# Redesigning a minibinder against a histidine phosphatase family protein

The target was a histidine phosphatase family protein from Bacillota.

Target sequence: MATFYLIRHGKPDYTYGDTHGFIGQGHDFAPLKQDRIKEVIETSKDVRLKNAQIIVASPYTRALQTASIISKETGLEIVVESDIREWQPDLTYQYKNSDEMKGYYKEYIENNGIYPINEKRKWETKEQLKNRVMSVIEKYKEKYDTVIVVAHKMAFQSICDCGDMKPAEIFEATFK

Starting binder: MEEIVRKKRRKMETIAEFADDDDTAEEIRERGTAIAEHSVEEYRRRGEYDAAQAAELERRLREAIDEVTAEFEERQRAKQ

Co-folded model of the target and the binder:
Amino acid sequence: MATFYLIRHGKPDYTYGDTHGFIGQGHDFAPLKQDRIKEVIETSKDVRLKNAQIIVASPYTRALQTASIISKETGLEIVVESDIREWQPDLTYQYKNSDEMKGYYKEYIENNGIYPINEKRKWETKEQLKNRVMSVIEKYKEKYDTVIVVAHKMAFQSICDCGDMKPAEIFEATFK
Amino acid sequence: MEEIVRKKRRKMETIAEFADDDDTAEEIRERGTAIAEHSVEEYRRRGEYDAAQAAELERRLREAIDEVTAEFEERQRAKQ
Repeated sequence: MATFYLIRHGKPDYTYGDTHGFIGQGHDFAPLKQDRIKEVIETSKDVRLKNAQIIVASPYTRALQTASIISKETGLEIVVESDIREWQPDLTYQYKNSDEMKGYYKEYIENNGIYPINEKRKWETKEQLKNRVMSVIEKYKEKYDTVIVVAHKMAFQSICDCGDMKPAEIFEATFK
Repeated sequence: MEEIVRKKRRKMETIAEFADDDDTAEEIRERGTAIAEHSVEEYRRRGEYDAAQAAELERRLREAIDEVTAEFEERQRAKQ
């Protein structure tokens, strides 16, 4: 059994991607909003984090930037795990615009994250998301007693009942 | 021009529709304004629009920002 401090990344600034026609991965590059970095700094000083042993972070810029601020305050090393990245609207990374991504998300919601019988879709299922995120949790619970995880709202919702976490919010969870 | 305005408005609408729970109307307006200013600058710089056309594009995109932001604000109030 290990304690996990699940931290949702800070508030991202999407304006560069919005104006430069980034498709798909472009939103993955979004940095933290400059005037909201102070919230991450406050989170990094939360006394609960003093007993943590490692930071495990999603590879997306907003998560890594958040993790870097926490690392600076805590002195902890960061390990990057691609499998705690946010829900994938298109597992092939081939969508052309935000309208396609919106359509995939609407379909995911309408189908409760499950493919229609005998059919396949481009969007990541609820089970696929849970399985990859839990594989990371299982890996680190065997190595450490207390772990910081910096990732995303839907990723965390897939593995626990954490609700609608705000940017930079900490949710304490334990896994057997 | 009409097609350009429709495309940029749709992008603004998508931003507002998929806003996070903690997104504010001010933040929605900021993103829409960035899109509008960039669009006006690009069409002018490429020589596709003269000064009068750029001013008209800006006016129409600002109307779109105001309408999208107002609709977003109304939805937020309904959530209370």

All structures and binding outcomes described here were computed, not measured.

## Design 1: I15→V, D22→E, I35→V

Binder I15 grazed target D18, I35 rested against it, and loop residue D22 paired with target K11 and touched P167. Computed binding went down. Both valines kept their contacts, but E22 lost the salt bridge, and binder K11 lost its hydrogen bond to the target D18 backbone. Either loss may have mattered.

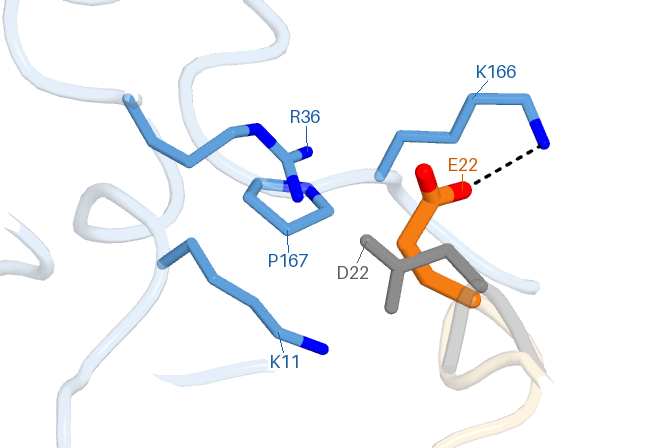
D22→E, with the old side chain gray, the new one orange, and target K11, R36, K166 and P167 blue. Only one of the repeated predictions is pictured each time, with dashes for its possible hydrogen bonds; the text follows the consensus of the predictions, so the two can differ.

## Design 2: D23→G

In the binder's loop, D23 formed a salt bridge with target K11. Glycine was disfavored by the calculation. That bridge vanished, as did those from binder D20 to target K153 and binder D22 to target K11, suggesting that glycine loosened the whole loop.

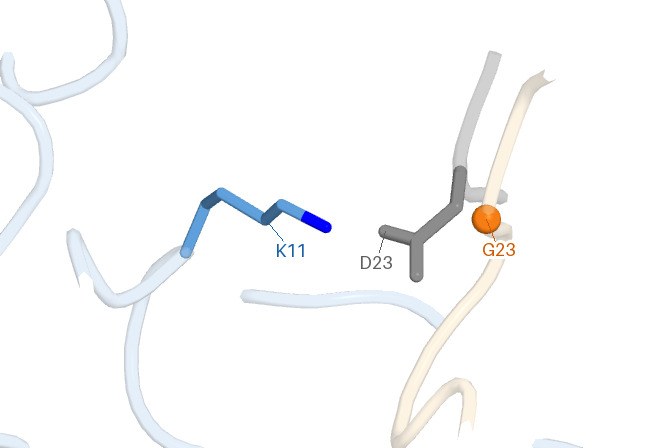
D23→G beside target K11.

## Design 3: E17→D, D20→W, D23→W

These acids all paired with target bases: E17 with K102, D20 with R8 and K153, and D23 with K11. The changes were predicted to weaken binding greatly. No reliable placement emerged, plausibly because bulky, neutral rings had replaced charges suited to a basic patch.

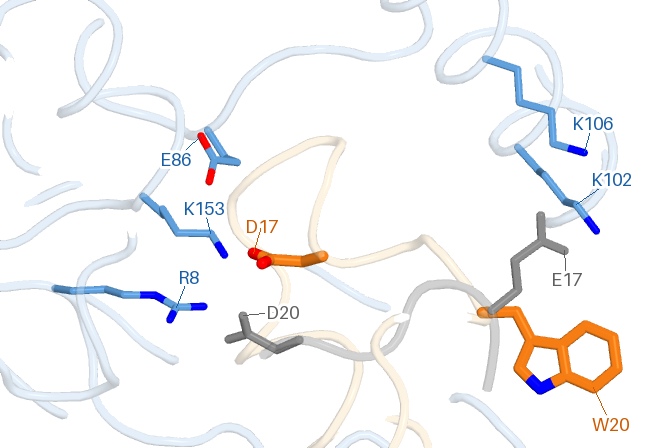
D20→W and E17→D, overlaid on the parent's pose, near target R8, K102, K106 and K153.

## Design 4: R31→V, A34→L

On binder helix 2, R31 lay against target Y14 and paired with D18, while A34 touched target T15. Computed binding fell sharply. The complex could not be modelled with confidence. Valine cannot form a salt bridge and leucine may have crowded T15, but the effects were not separated.

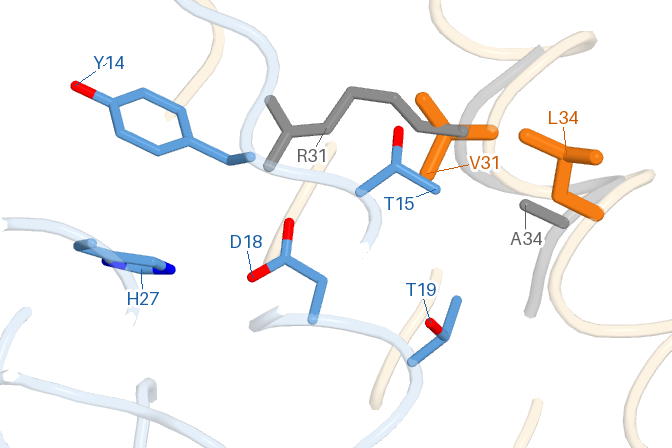
R31→V and A34→L near target Y14, T15 and D18.

## Design 5: I35→K, H38→L

Further along helix 2, I35 contacted target D18, and H38 leaned on target T19 and hydrogen-bonded to its backbone. This design came out far behind in the prediction. Its position on the target was uncertain; leucine's inability to make that hydrogen bond was one possible cause.

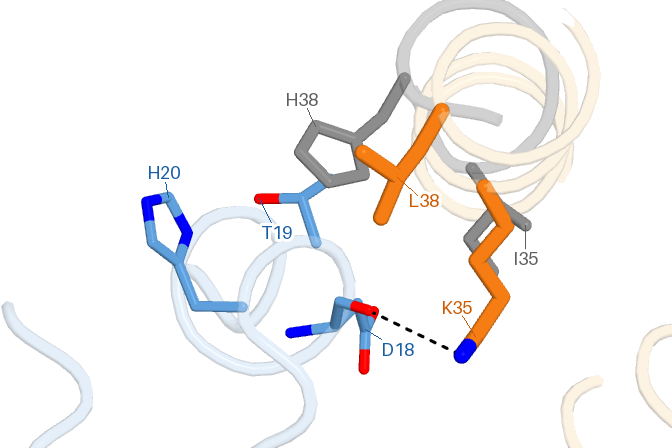
H38→L and I35→K near target D18, T19 and H20.

## Design 6: D21→Q

Binder loop residue D21 sat near another negative charge, target D164. Glutamine was predicted to strengthen binding, and this design became the parent. Q21 settled against D164, binder T14 and F18 gained contacts with target K102 and K106 respectively, and binder D22 gained a backbone hydrogen bond to target K11. Reduced repulsion may have helped this particular sequence seat better.

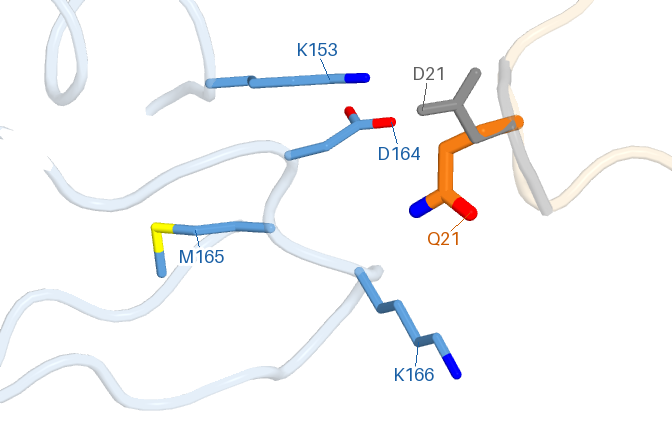
D21→Q near target K153, D164, M165 and K166.

## Design 7: T14→W, R31→H

On binder helix 1, T14 touched target K102 and shared a backbone hydrogen bond with it; binder R31 engaged target Y14 and D18. The calculation disfavored the pair. W14 still touched K102, while H31 traded the D18 salt bridge for a hydrogen bond. New contacts appeared elsewhere, but binder D22 and E27 each lost a bond to target K11, and the polar losses probably outweighed the gains.

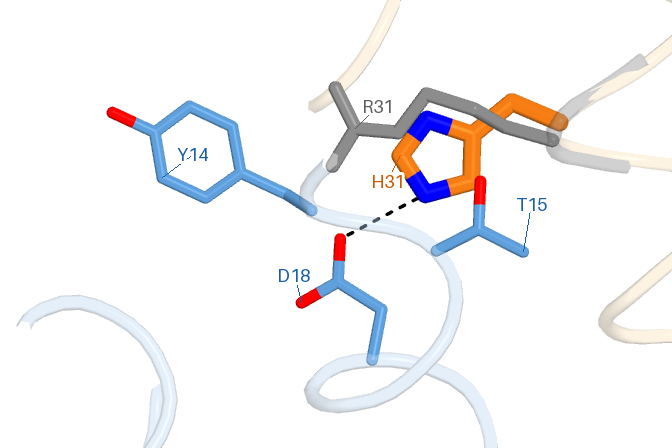
R31→H near target Y14, T15 and D18.

## Design 8: D20→A

Binder D20 bridged target R8 and K153. With alanine, computed binding dropped steeply. A20 made no lasting contact, and binder D22 lost bonds to target K11 and R36. This single change suggested that D20 anchored the loop in the basic patch.

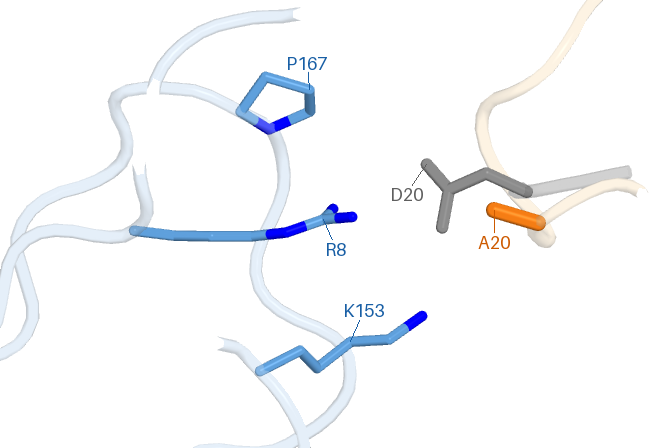
D20→A near target R8, K153 and P167.

## Design 9: T14→I

The parent's T14 met target K102 through packing and a backbone hydrogen bond. Isoleucine left computed binding about level, and the parent stayed. I14 lay against target S98 and D99 instead, while binder R10 came near the like charge of target K102. Gains and losses apparently balanced.

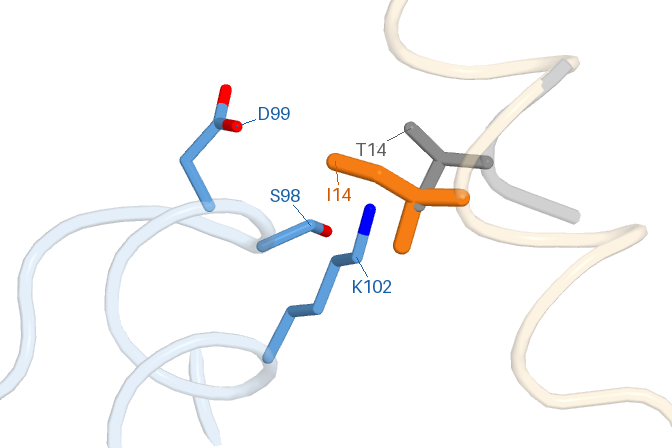
T14→I near target S98, D99 and K102.

## Design 10: T14→Q

The same threonine beside target K102 was changed to glutamine. Predicted binding hardly moved, and the change was not kept. Q14 touched K102 and hydrogen-bonded to target S98 and D99, perhaps merely replacing bonds to water.

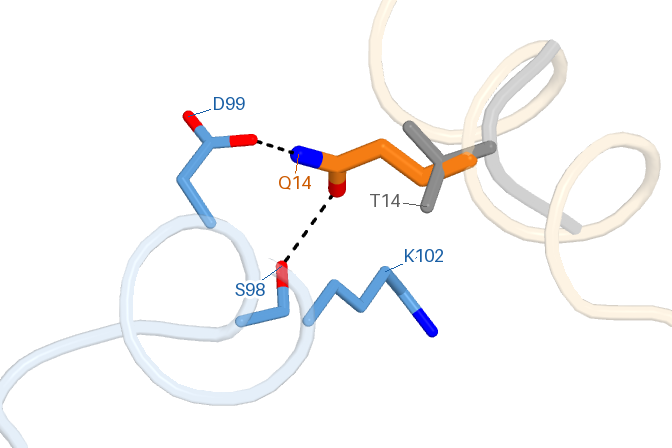
T14→Q near target S98, D99 and K102.

## Design 11: E17→L, R31→Y, A34→L

In this parent, E17 paired with target K106, R31 engaged target Y14 and D18, and A34 touched target T15. The combination was strongly disfavored by the calculation. No dependable arrangement was found. Removing the charged partners of K106 and D18, crowding at position 34, or both could have been responsible.

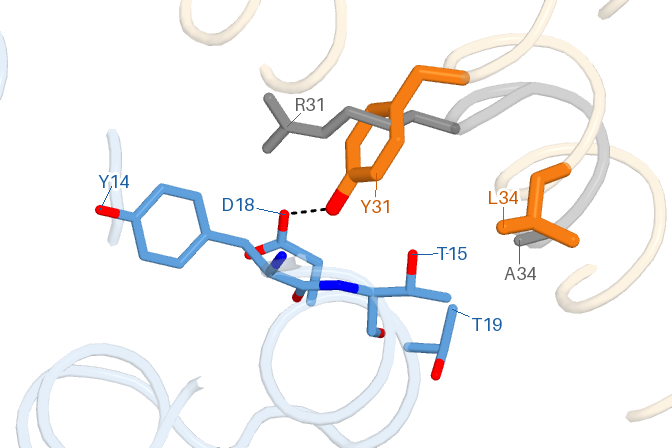
R31→Y and A34→L near target Y14, T15, D18 and T19.

## Design 12: E27→R

E27, on binder helix 2, formed salt bridges with target K11 and R36. Reversing its charge was predicted to weaken binding severely. The binder could no longer be placed reliably, most likely because arginine repelled the bases that glutamate had attracted.

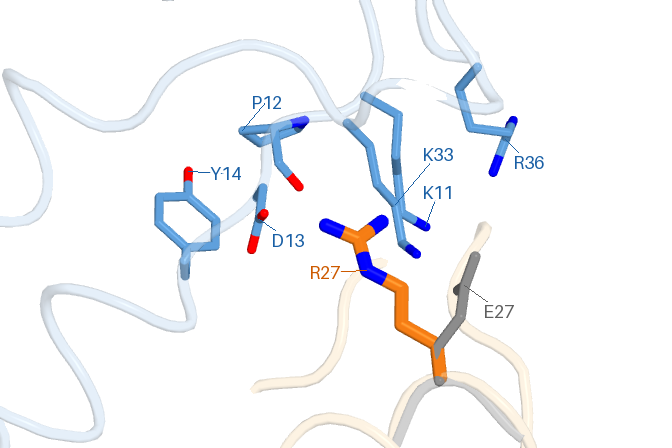
E27→R, overlaid on the parent's pose, near target K11, K33 and R36.

## Design 13: T14→I, F18→M

Binder T14 contacted target K102, and F18, a turn along helix 1, rested on target K102, Y105 and K106. Computed binding went up, and both changes entered the parent. I14 touched target S98, D99 and K102, and M18 fitted against M101, K102 and Y105, although binder E17 lost its bridge to target K106. Since T14→I alone had been neutral, methionine probably made the difference, its flexible chain perhaps following this helical surface better than a rigid ring.

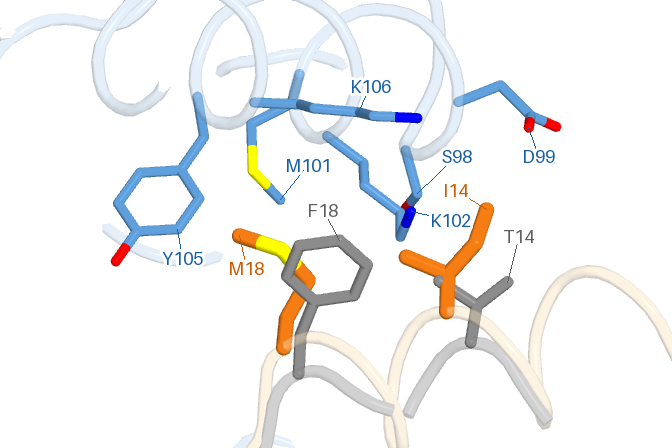
F18→M and T14→I near target S98, D99, M101, K102 and Y105.

## Design 14: Q21→D

Binder Q21 touched and hydrogen-bonded to target D164. Restoring aspartate came out about even in the prediction, so Q21 stayed. The like charges were close again, implying that their repulsion was modest or depended on the rest of the binder. The contacts did not explain the contrast with design 6.

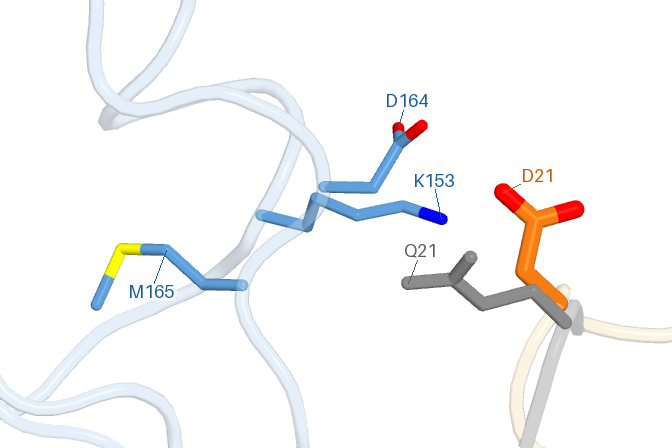
Q21→D near target K153, D164 and M165.

## Design 15: Q21→S, E27→D, R44→V

Binder Q21 bonded to target D164, E27 bridged target K11 and R36, and R44 on binder helix 2 had no stable target contact. The calculation favored this design, which became the parent. S21 kept the hydrogen bond, D27 paired only with K11, and V44 remained without a target partner. These contacts did not explain the gain, and no single change could be credited.

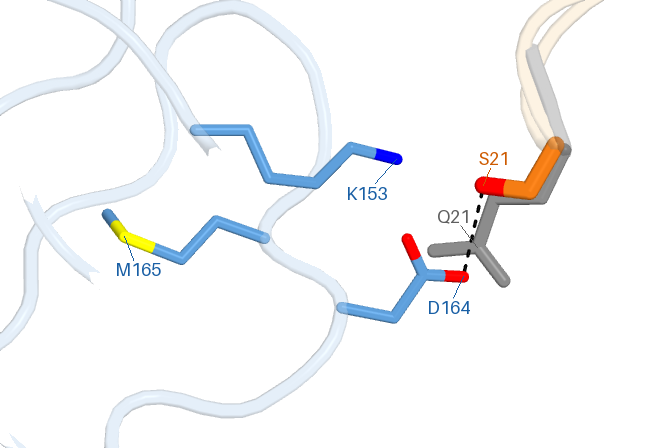
Q21→S near target K153, D164 and M165.

## Design 16: E30→K

E30, on binder helix 2, paired with target K33. Lysine came out behind in the prediction. K30 found no regular partner, consistent with a useful attraction being lost.

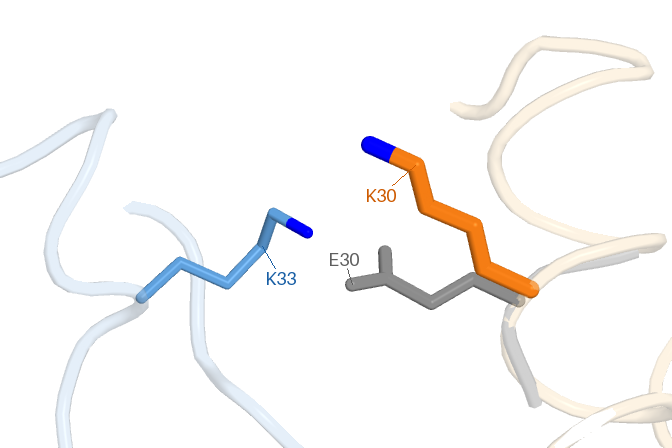
E30→K beside target K33.

## The resulting binder and what the predictions favored

Design 15 was the best overall, carrying T14→I, F18→M, D21→S, E27→D and R44→V. Its predicted binding was far ahead of the start, and its interface was modelled with confidence.

Final binder: MEEIVRKKRRKMEIIAEMADSDDTAEDIRERGTAIAEHSVEEYVRRGEYDAAQAAELERRLREAIDEVTAEFEERQRAKQ

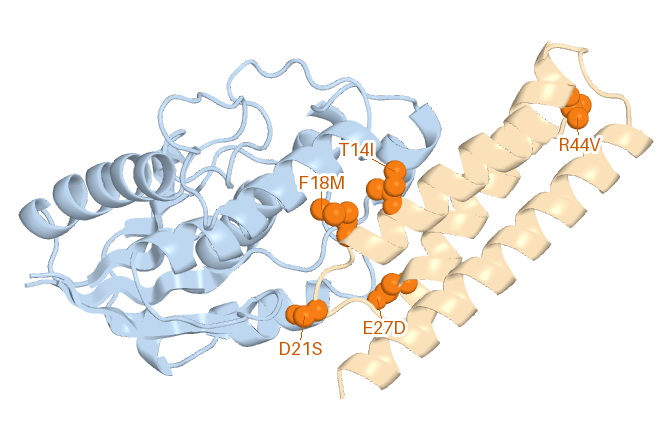
The final complex, with the target pale blue, the binder pale orange and side chains that differ from the start as orange spheres.

The predictions favored binder acids facing the target's bases: D20 against R8 and K153, D22 and D23 against K11, either acid at 27 near K11, and E30 against K33. On helix 2, they favored keeping R31, a small A34, I35 and H38 against target Y14, T15, D18 and T19, although these were changed only in combinations.

On helix 1, methionine at 18, tested alongside I14, suited target M101, K102 and Y105. Binder position 14 accepted threonine, isoleucine or glutamine. A neutral polar residue at 21 suited target D164, though its advantage depended on context.

The clearest things to avoid, by these predictions, were removing the binder's acid at 20, placing glycine at 23, and putting positive charge at 27 or 30.